A methionine stands out on the target, a DUF4440 domain-containing protein from Streptomyces: its flexible, oily side chain sits in a loop, just after two prolines and an arginine. The binder is a helical minibinder of 87 residues. All structures and binding outcomes here are computer predictions, not measurements.

Target: MDRAEITDLLDRYLRSLDEGIFDEAWARAFHTEEVTAVMPAGTVHGRDALLASVSQAMALFDRTVHLGTNAVIEIDGDRATARGAQLSTHVLAGGSGALFISAGHADSELVRTPDGWRISASSLRIAWTQGTPPRMATGPGTERRDTA

Starting binder: MEEEFKELKEKLKKIGFGPGSEFMFMYGLWFLFNAKNEEKAKEIYENVKNVLEARLKEAEGEKKERIEEFLKTLKDYYELVKEELSQ

A model of the two together, with the target as the first chain:
């Protein structure tokens, strides 16, 4: 039950990145309020900050496919860890069709809440990348979603 | 190079961008740190610089000064990256 629920949560999380709808409901569906995410770019603290960060980052891509596999899940009561591989593939926004691919190790800490399991901490350590890095937009309004 | 990269990231954190923008700029710096050749390094650097300059036009007070100072540090870092890649 718990192992299957955790696997389902993590699979749904990866699918949600590709679906591209990032709002408060998305953030609450997967994360605790105090979530901490350690990423190659830096560490993000808190669910609102994570939502802002993911929203900005995913806007750089036209399409993505995120794959996670080989998760080793350890459960201790109301806490769990999941350690696995993640392959992230991206087509850049802007019509070029250029690809950016990253492969690495995705680790999560999870807690059981009244509403089910939630991610309380995550880390992504990139082993390698290939392709064209995404470009940030230079136009007006790139700062508008910068509140957290 | 790693020490300079760390210092650049710490200076970026102090500018006062919100978490979304900060995350985006951090990724730009990470890509610059990992650039494989001079052509890619130049493309990444120019993109990060141009976005910061656009933000500079909207900034006031101490934040504006921090962005200006950061741009100088970013330029110095980029020159180090170019020197490293030319060898």
């Amino acid at each position: 039950m718990d192992r299957a629920e955790i696997t389902d949560l993590l699979d749904r999380y990866l699918r949600s990145l590709d679906e591209g709808i990032f709002d408060e409901a998305w953030a609450r569906a997967f994360h605790t309020e105090e979530v901490t995410a350690v990423m190659p770019a830096g560490t993000v603290h808190g669910r609102d900050a994570l939502l802002a960060s993911v929203s900005q980052a995913m806007a750089l891509f036209d399409r993505t496919v995120h794959l996670g596999t080989n998760a080793v899940i350890e459960i201790d009561g109301d806490r769990a860890t999941a350690r696995g591989a993640q392959l992230s593939t991206h087509v850049l926004a802007g019509g070029s069709g250029a690809l950016f691919i990253s492969a690495g190790h995705a680790d999560s800490e999870l807690v059981r809440t009244p509403d089910g399991w939630r991610i309380s901490a995550s880390s992504l350590r990139i082993a390698w990348t290939q392709g064209t890095p995404p470009r940030m937009a230079t136009g007006p309004g790139t700062e508008r979603r910068d509140t957290a | 190079m790693e020490e300079e990269f760390k210092e650049l990231k710490e200076k970026l954190k102090k500018i006062g961008f919100g978490p979304g923008s900060e995350f985006m700029f951090m990724y730009g710096l990470w890509f610059l740190f990992n650039a494989k050749n001079e052509e890619k390094a130049k493309e990444i650097y120019e993109n990060v610089k141009n976005v910061l300059e656009a933000r500079l036009k909207e900034a006031e007070g101490e934040k504006k000064e921090r962005i200006e100072e950061f741009l100088k540090t970013l330029k110095d870092y980029y020159e180090l990256v170019k020197e490293e890649l030319s060898q």

Each step makes one or two swaps in the parent, the best binder so far, and is judged against it. Residues belong to the binder unless identified as the target's.

## Step 1: Val48

The first swap is valine 48 to alanine, in helix 3. The starting binder has no reliable placement on the target, so its contacts are unknown. The modelled interaction gets weaker. Alanine offers less hydrophobic surface, which may matter, and valine stays.

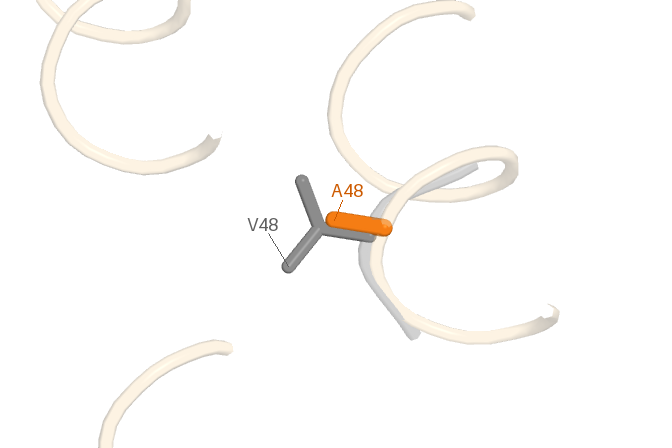
Valine 48 to alanine, with the old binder overlaid on the new pose: old side chain gray, new one orange, and no target residue (otherwise blue) near enough to draw. Only one of the repeated predictions is pictured each time, with dashes for its possible hydrogen bonds; the text goes by what most predictions agree on, which may be fewer bonds.

## Step 2: Asn47

Next door, asparagine 47 to glutamine lengthens an amide side chain by one carbon. The variant is predicted to bind worse, with no trustworthy pose to show why.

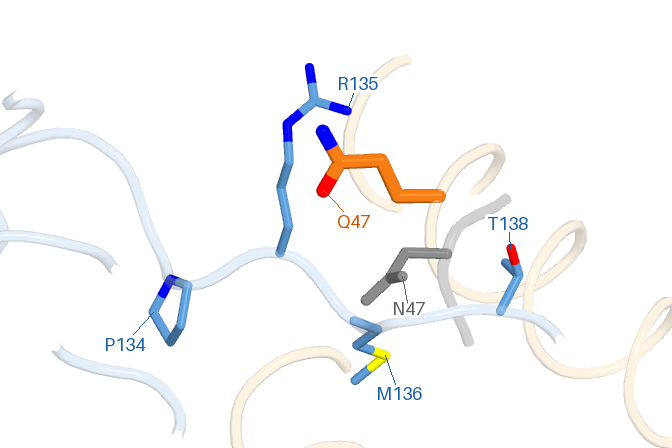
Asparagine 47 to glutamine, with target Pro134, Arg135, Met136 and Thr138.

## Step 3: Phe31

In helix 2, phenylalanine 31 to valine trades an aromatic ring for a small branched group. The modelled interface deteriorates. Placement remains uncertain, but lost bulk or valine's poorer fit to helices could be responsible.

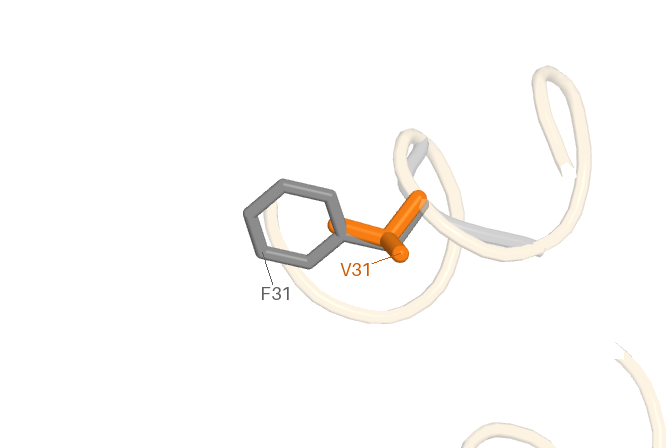
Phenylalanine 31 to valine, overlaid on the new pose, with no target residue nearby.

## Step 4: Gly18

Glycine 18 to histidine puts a ring on a loop residue that had no side chain. Predicted binding worsens, and the pose stays unresolved. The loop may need glycine's backbone freedom.

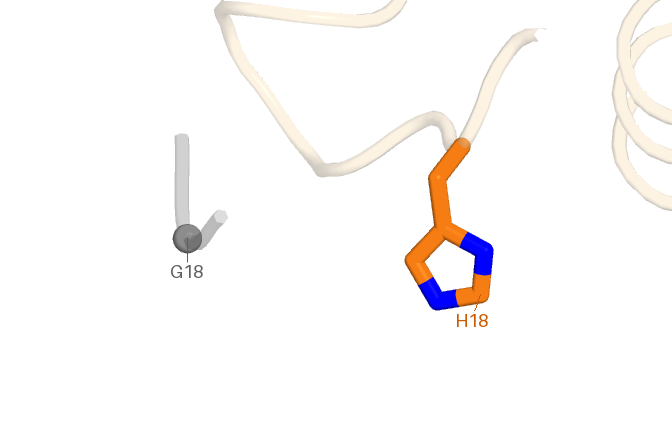
Glycine 18 to histidine, overlaid on the new pose, with no target residue in range.

## Step 5: Ser21

Serine 21 to arginine brings a long, positive side chain into helix 2. The modelled interaction weakens, and there are no dependable contacts to explain it.

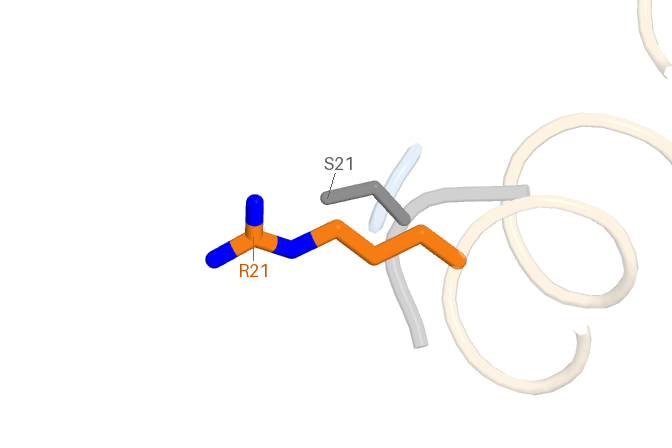
Serine 21 to arginine, overlaid on the new pose, with no target residue close by.

## Step 6: Phe31

Phenylalanine 31 to isoleucine replaces the ring with a branched group slightly larger than valine. This variant is predicted to bind worse. Neither replacement docks convincingly, but together they suggest that hydrophobicity alone cannot stand in for the ring.

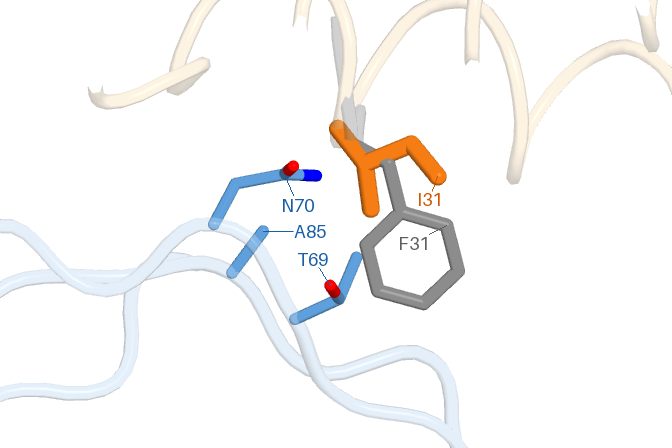
Phenylalanine 31 to isoleucine, overlaid on the new pose, with target Thr69, Asn70 and Ala85.

## Step 7: Asn50

Still on the starting binder, asparagine 50 to glutamate adds a negative charge to helix 3. The modelled interaction gets stronger, and the variant becomes the parent.

A credible pose now appears, in which Glu50 forms a salt bridge with target Arg135 and rests against target Thr138. Pairing opposite charges plausibly helps locate the binder on this target loop.

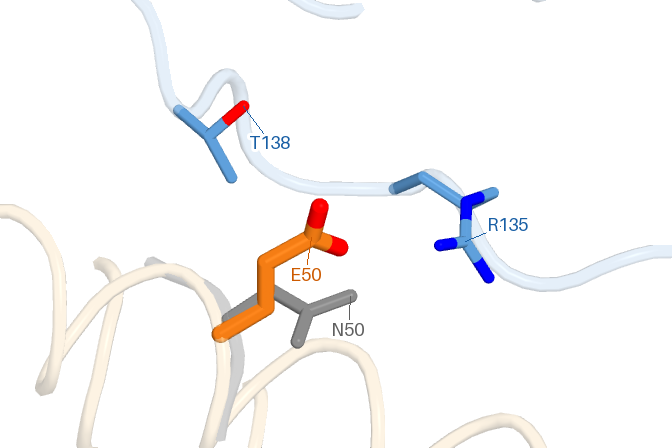
Asparagine 50 to glutamate, with target Arg135 and Thr138.

## Step 8: Met24 and Glu58

Methionine 24 to valine, in helix 2, comes with glutamate 58 to lysine, in helix 3. Met24 lies against target Met136, while Glu58 sits near the similarly charged target Glu143.

The pair is predicted to bind far worse, and the pose becomes uncertain. Relieving a charge repulsion looks attractive, but this step alone cannot separate the two effects.

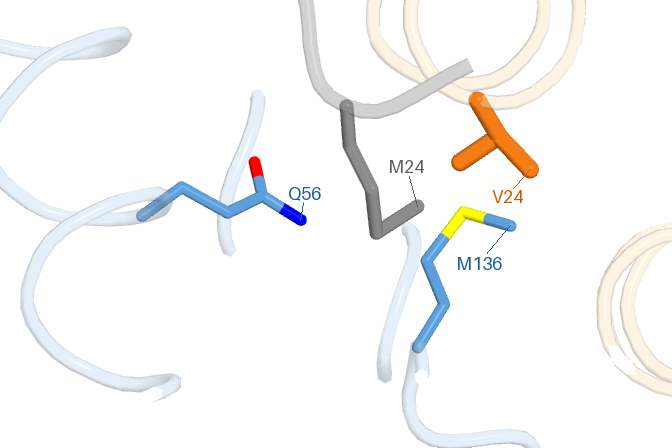
Methionine 24 to valine, overlaid on the parent's pose, with target Gln56 and Met136.

## Step 9: Lys9

Lysine 9 to tyrosine changes a helix 1 residue that grazes target Ala41 and Gly42. The modelled interface deteriorates and loses its clear placement. A flexible, charged side chain may suit this edge better than a rigid ring.

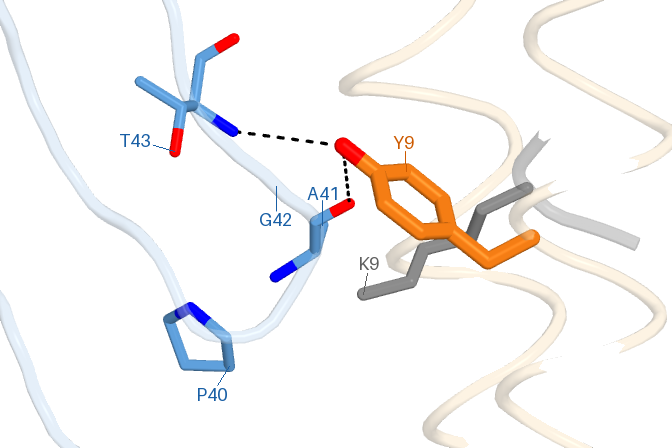
Lysine 9 to tyrosine, with target Pro40, Ala41, Gly42 and Thr43.

## Step 10: Met24

Methionine 24 to valine now comes alone, shortening a side chain that meets target Met136. The modelled interaction gets weaker, with no settled pose. Valine may lack the reach in this parent. The loss is smaller than in step 8, suggesting that Lys58 adds harm there.

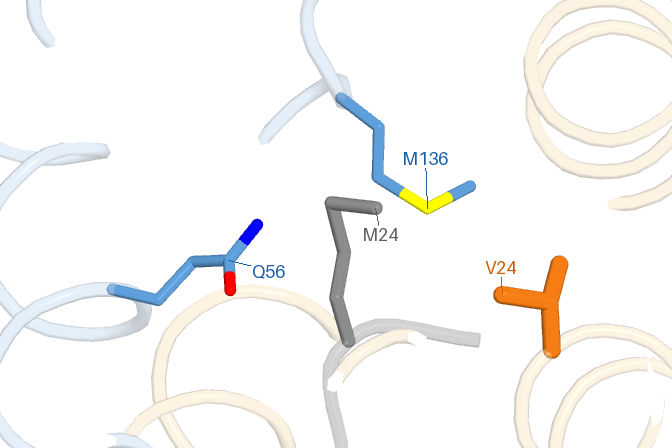
Methionine 24 to valine alone, overlaid on the parent's pose, with target Gln56 and Met136.

## Step 11: Arg55

Arginine 55 to methionine removes a charge from helix 3. Arg55 hydrogen-bonds to target Thr142, leans on target Glu143 and forms a salt bridge with target Asp146. The variant is predicted to bind worse and cannot be placed reliably, probably because methionine cannot replace those polar links to an acidic patch.

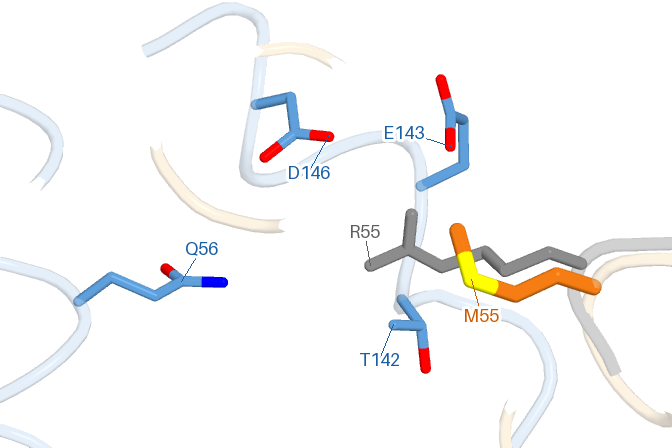
Arginine 55 to methionine, with target Gln56, Thr142, Glu143 and Asp146.

## Step 12: Phe23

Phenylalanine 23 to tyrosine adds a hydroxyl to a helix 2 ring nestled among target Met39, Val44, Ser53 and Ala57. The modelled interface deteriorates sharply, leaving no dependable pose. This largely nonpolar pocket likely lacks either room or a hydrogen-bond partner for the hydroxyl.

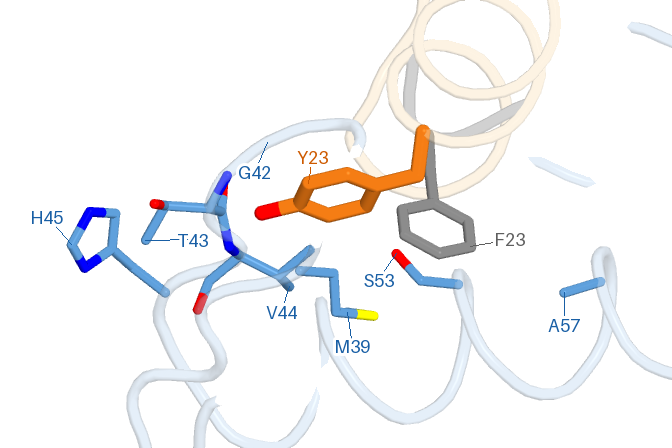
Phenylalanine 23 to tyrosine, overlaid on the parent's pose, with target residues including Met39, Val44, Ser53 and Ala57.

## Step 13: Lys9 and Glu43

Lysine 9 to valine is paired with glutamate 43 to asparagine, in helix 3. Lys9 brushes target Ala41 and Gly42, and Glu43 just reaches target Arg135. Predicted binding is much worse, and the placement is unclear. Such light contacts do not explain so large a loss, and neither swap can be singled out.

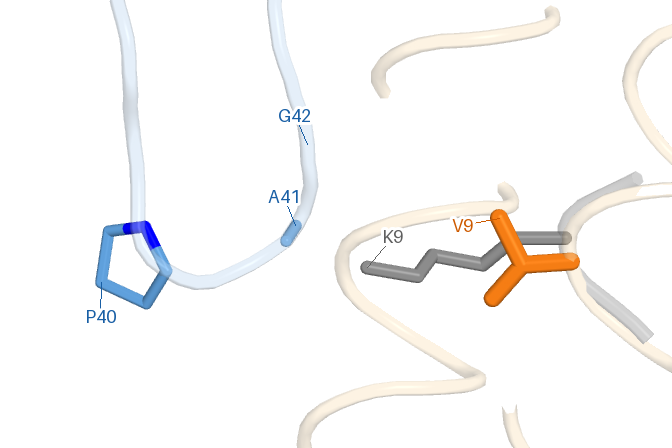
Lysine 9 to valine, overlaid on the parent's pose, with target Pro40, Ala41 and Gly42.

## Step 14: Glu50 and Arg55

Glutamate 50 to aspartate shortens the partner of target Arg135, while arginine 55 to valine removes the partner of target Asp146. The modelled interaction weakens, and no firm pose remains. Either salt bridge could be involved, and losing Arg55 is already costly in step 11.

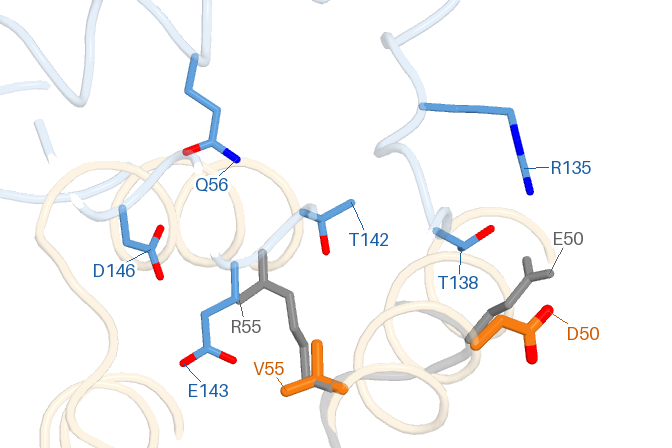
Arginine 55 to valine and glutamate 50 to aspartate, overlaid on the parent's pose, with target residues including Arg135, Glu143 and Asp146.

## Step 15: Met24 and Tyr27

Methionine 24 to valine is combined with tyrosine 27 to glutamine, a turn along helix 2. In the parent, Met24 contacts target Met136 and Tyr27 presses on target Ala41. The modelled interface improves greatly, and both swaps carry forward.

Val24 now fits against target Gln56 and Met136, while Gln27 only skims target Ala41, Leu60 and Pro134. Since Val24 alone is unfavorable, Gln27 makes the difference in this pairing, though it is never tested by itself. Removing the bulky ring may let the helix settle where the shorter valine fits.

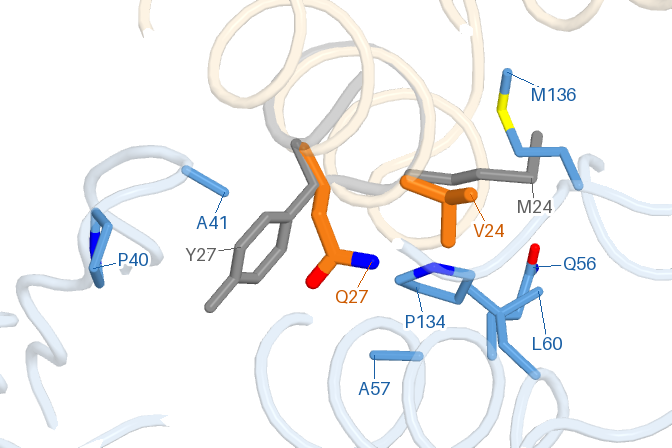
Methionine 24 to valine and tyrosine 27 to glutamine, with target residues including Ala41, Gln56, Leu60, Pro134 and Met136.

## Step 16: Gly18

Glycine 18 to serine alters a loop residue whose backbone hydrogen-bonds to the backbone of target Asp146. The variant is predicted to bind worse, so glycine stays.

Ser18 hydrogen-bonds to and rests on target Asp146, and Gln27 settles against target Ala41. These contacts do not account for the loss. As with histidine, a side chain may restrict the loop's shape.

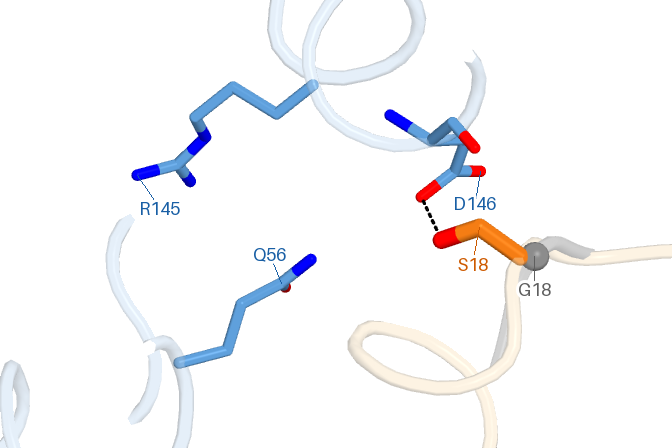
Glycine 18 to serine, with target Gln56, Arg145 and Asp146.

## Step 17: Phe25

Phenylalanine 25 to methionine replaces a helix 2 ring that lies against target Met136. The modelled interaction gets stronger, giving a new parent. Met25 makes only glancing contact with target Met136, so the gain may come from easing crowding around it.

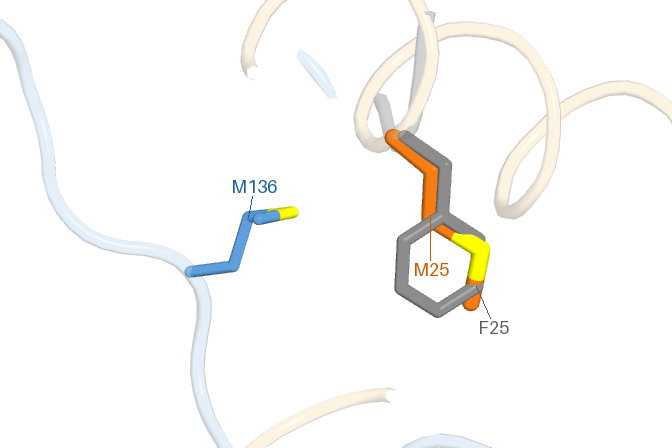
Phenylalanine 25 to methionine, with target Met136.

## Step 18: Lys40

Lysine 40 to glutamate reverses the charge of a helix 3 residue in faint contact with target Thr132. The variant is predicted to bind far better and is kept.

Glu40 sits against target Pro133. Elsewhere, Phe5 now meets target Ala41, Lys9 hydrogen-bonds to that alanine's backbone, and Lys36 hydrogen-bonds to target Thr129. Glu40 forms no salt bridge with the target, so the benefit may reflect better seating of the whole binder.

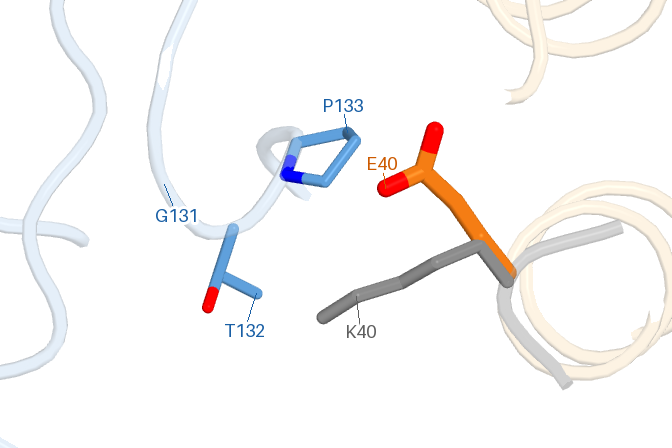
Lysine 40 to glutamate, with target Gly131, Thr132 and Pro133.

## The resulting design

Step 18 gives the best design, predicted to bind far better than the start and with a confidently modelled interface. It carries Val24, Met25, Gln27, Glu40 and Glu50.

Final binder: MEEEFKELKEKLKKIGFGPGSEFVMMQGLWFLFNAKNEEEAKEIYENVKEVLEARLKEAEGEKKERIEEFLKTLKDYYELVKEELSQ

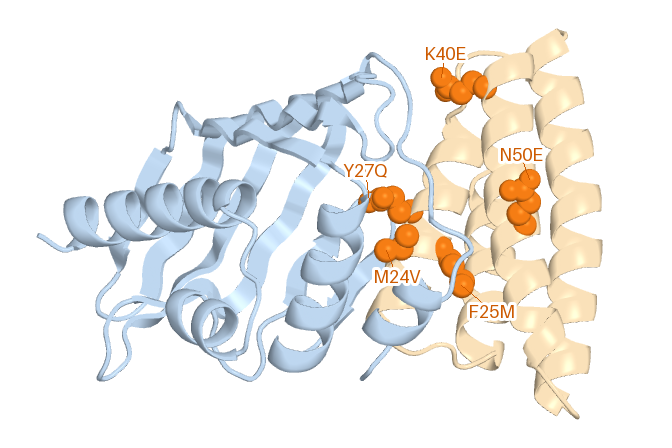
The final complex, with the target pale blue, the binder pale orange and side chains that differ from the start as orange spheres.

## What this target wants

The predictions favor a hydrophobic center with carefully sized side chains. Phe23 fills the pocket around target Met39 and Val44, Trp30 covers target Pro40 and Ile126, and Phe31 meets target Phe100, Pro133 and Pro134. Val24, Asn47, Val48 and Val51 surround target Met136, with Asn47 also hydrogen-bonding to its backbone. Nearby, flexible side chains fare better than rings: methionine at 25 and, alongside Val24, glutamine at 27.

At the rim, they favor charged residues. Arg55 faces the acidic patch, ending up paired with target Glu143, while Lys9 and Lys36 donate hydrogen bonds. Glutamate is preferred at 40 and 50, although the Glu50 salt bridge is not among the final contacts.

The predictions argue against adding a hydroxyl to Phe23, shrinking Phe31 or Val48, enlarging Gly18, Ser21 or Asn47, removing the charge of Lys9 or Arg55, and placing valine at 24 while Tyr27 remains.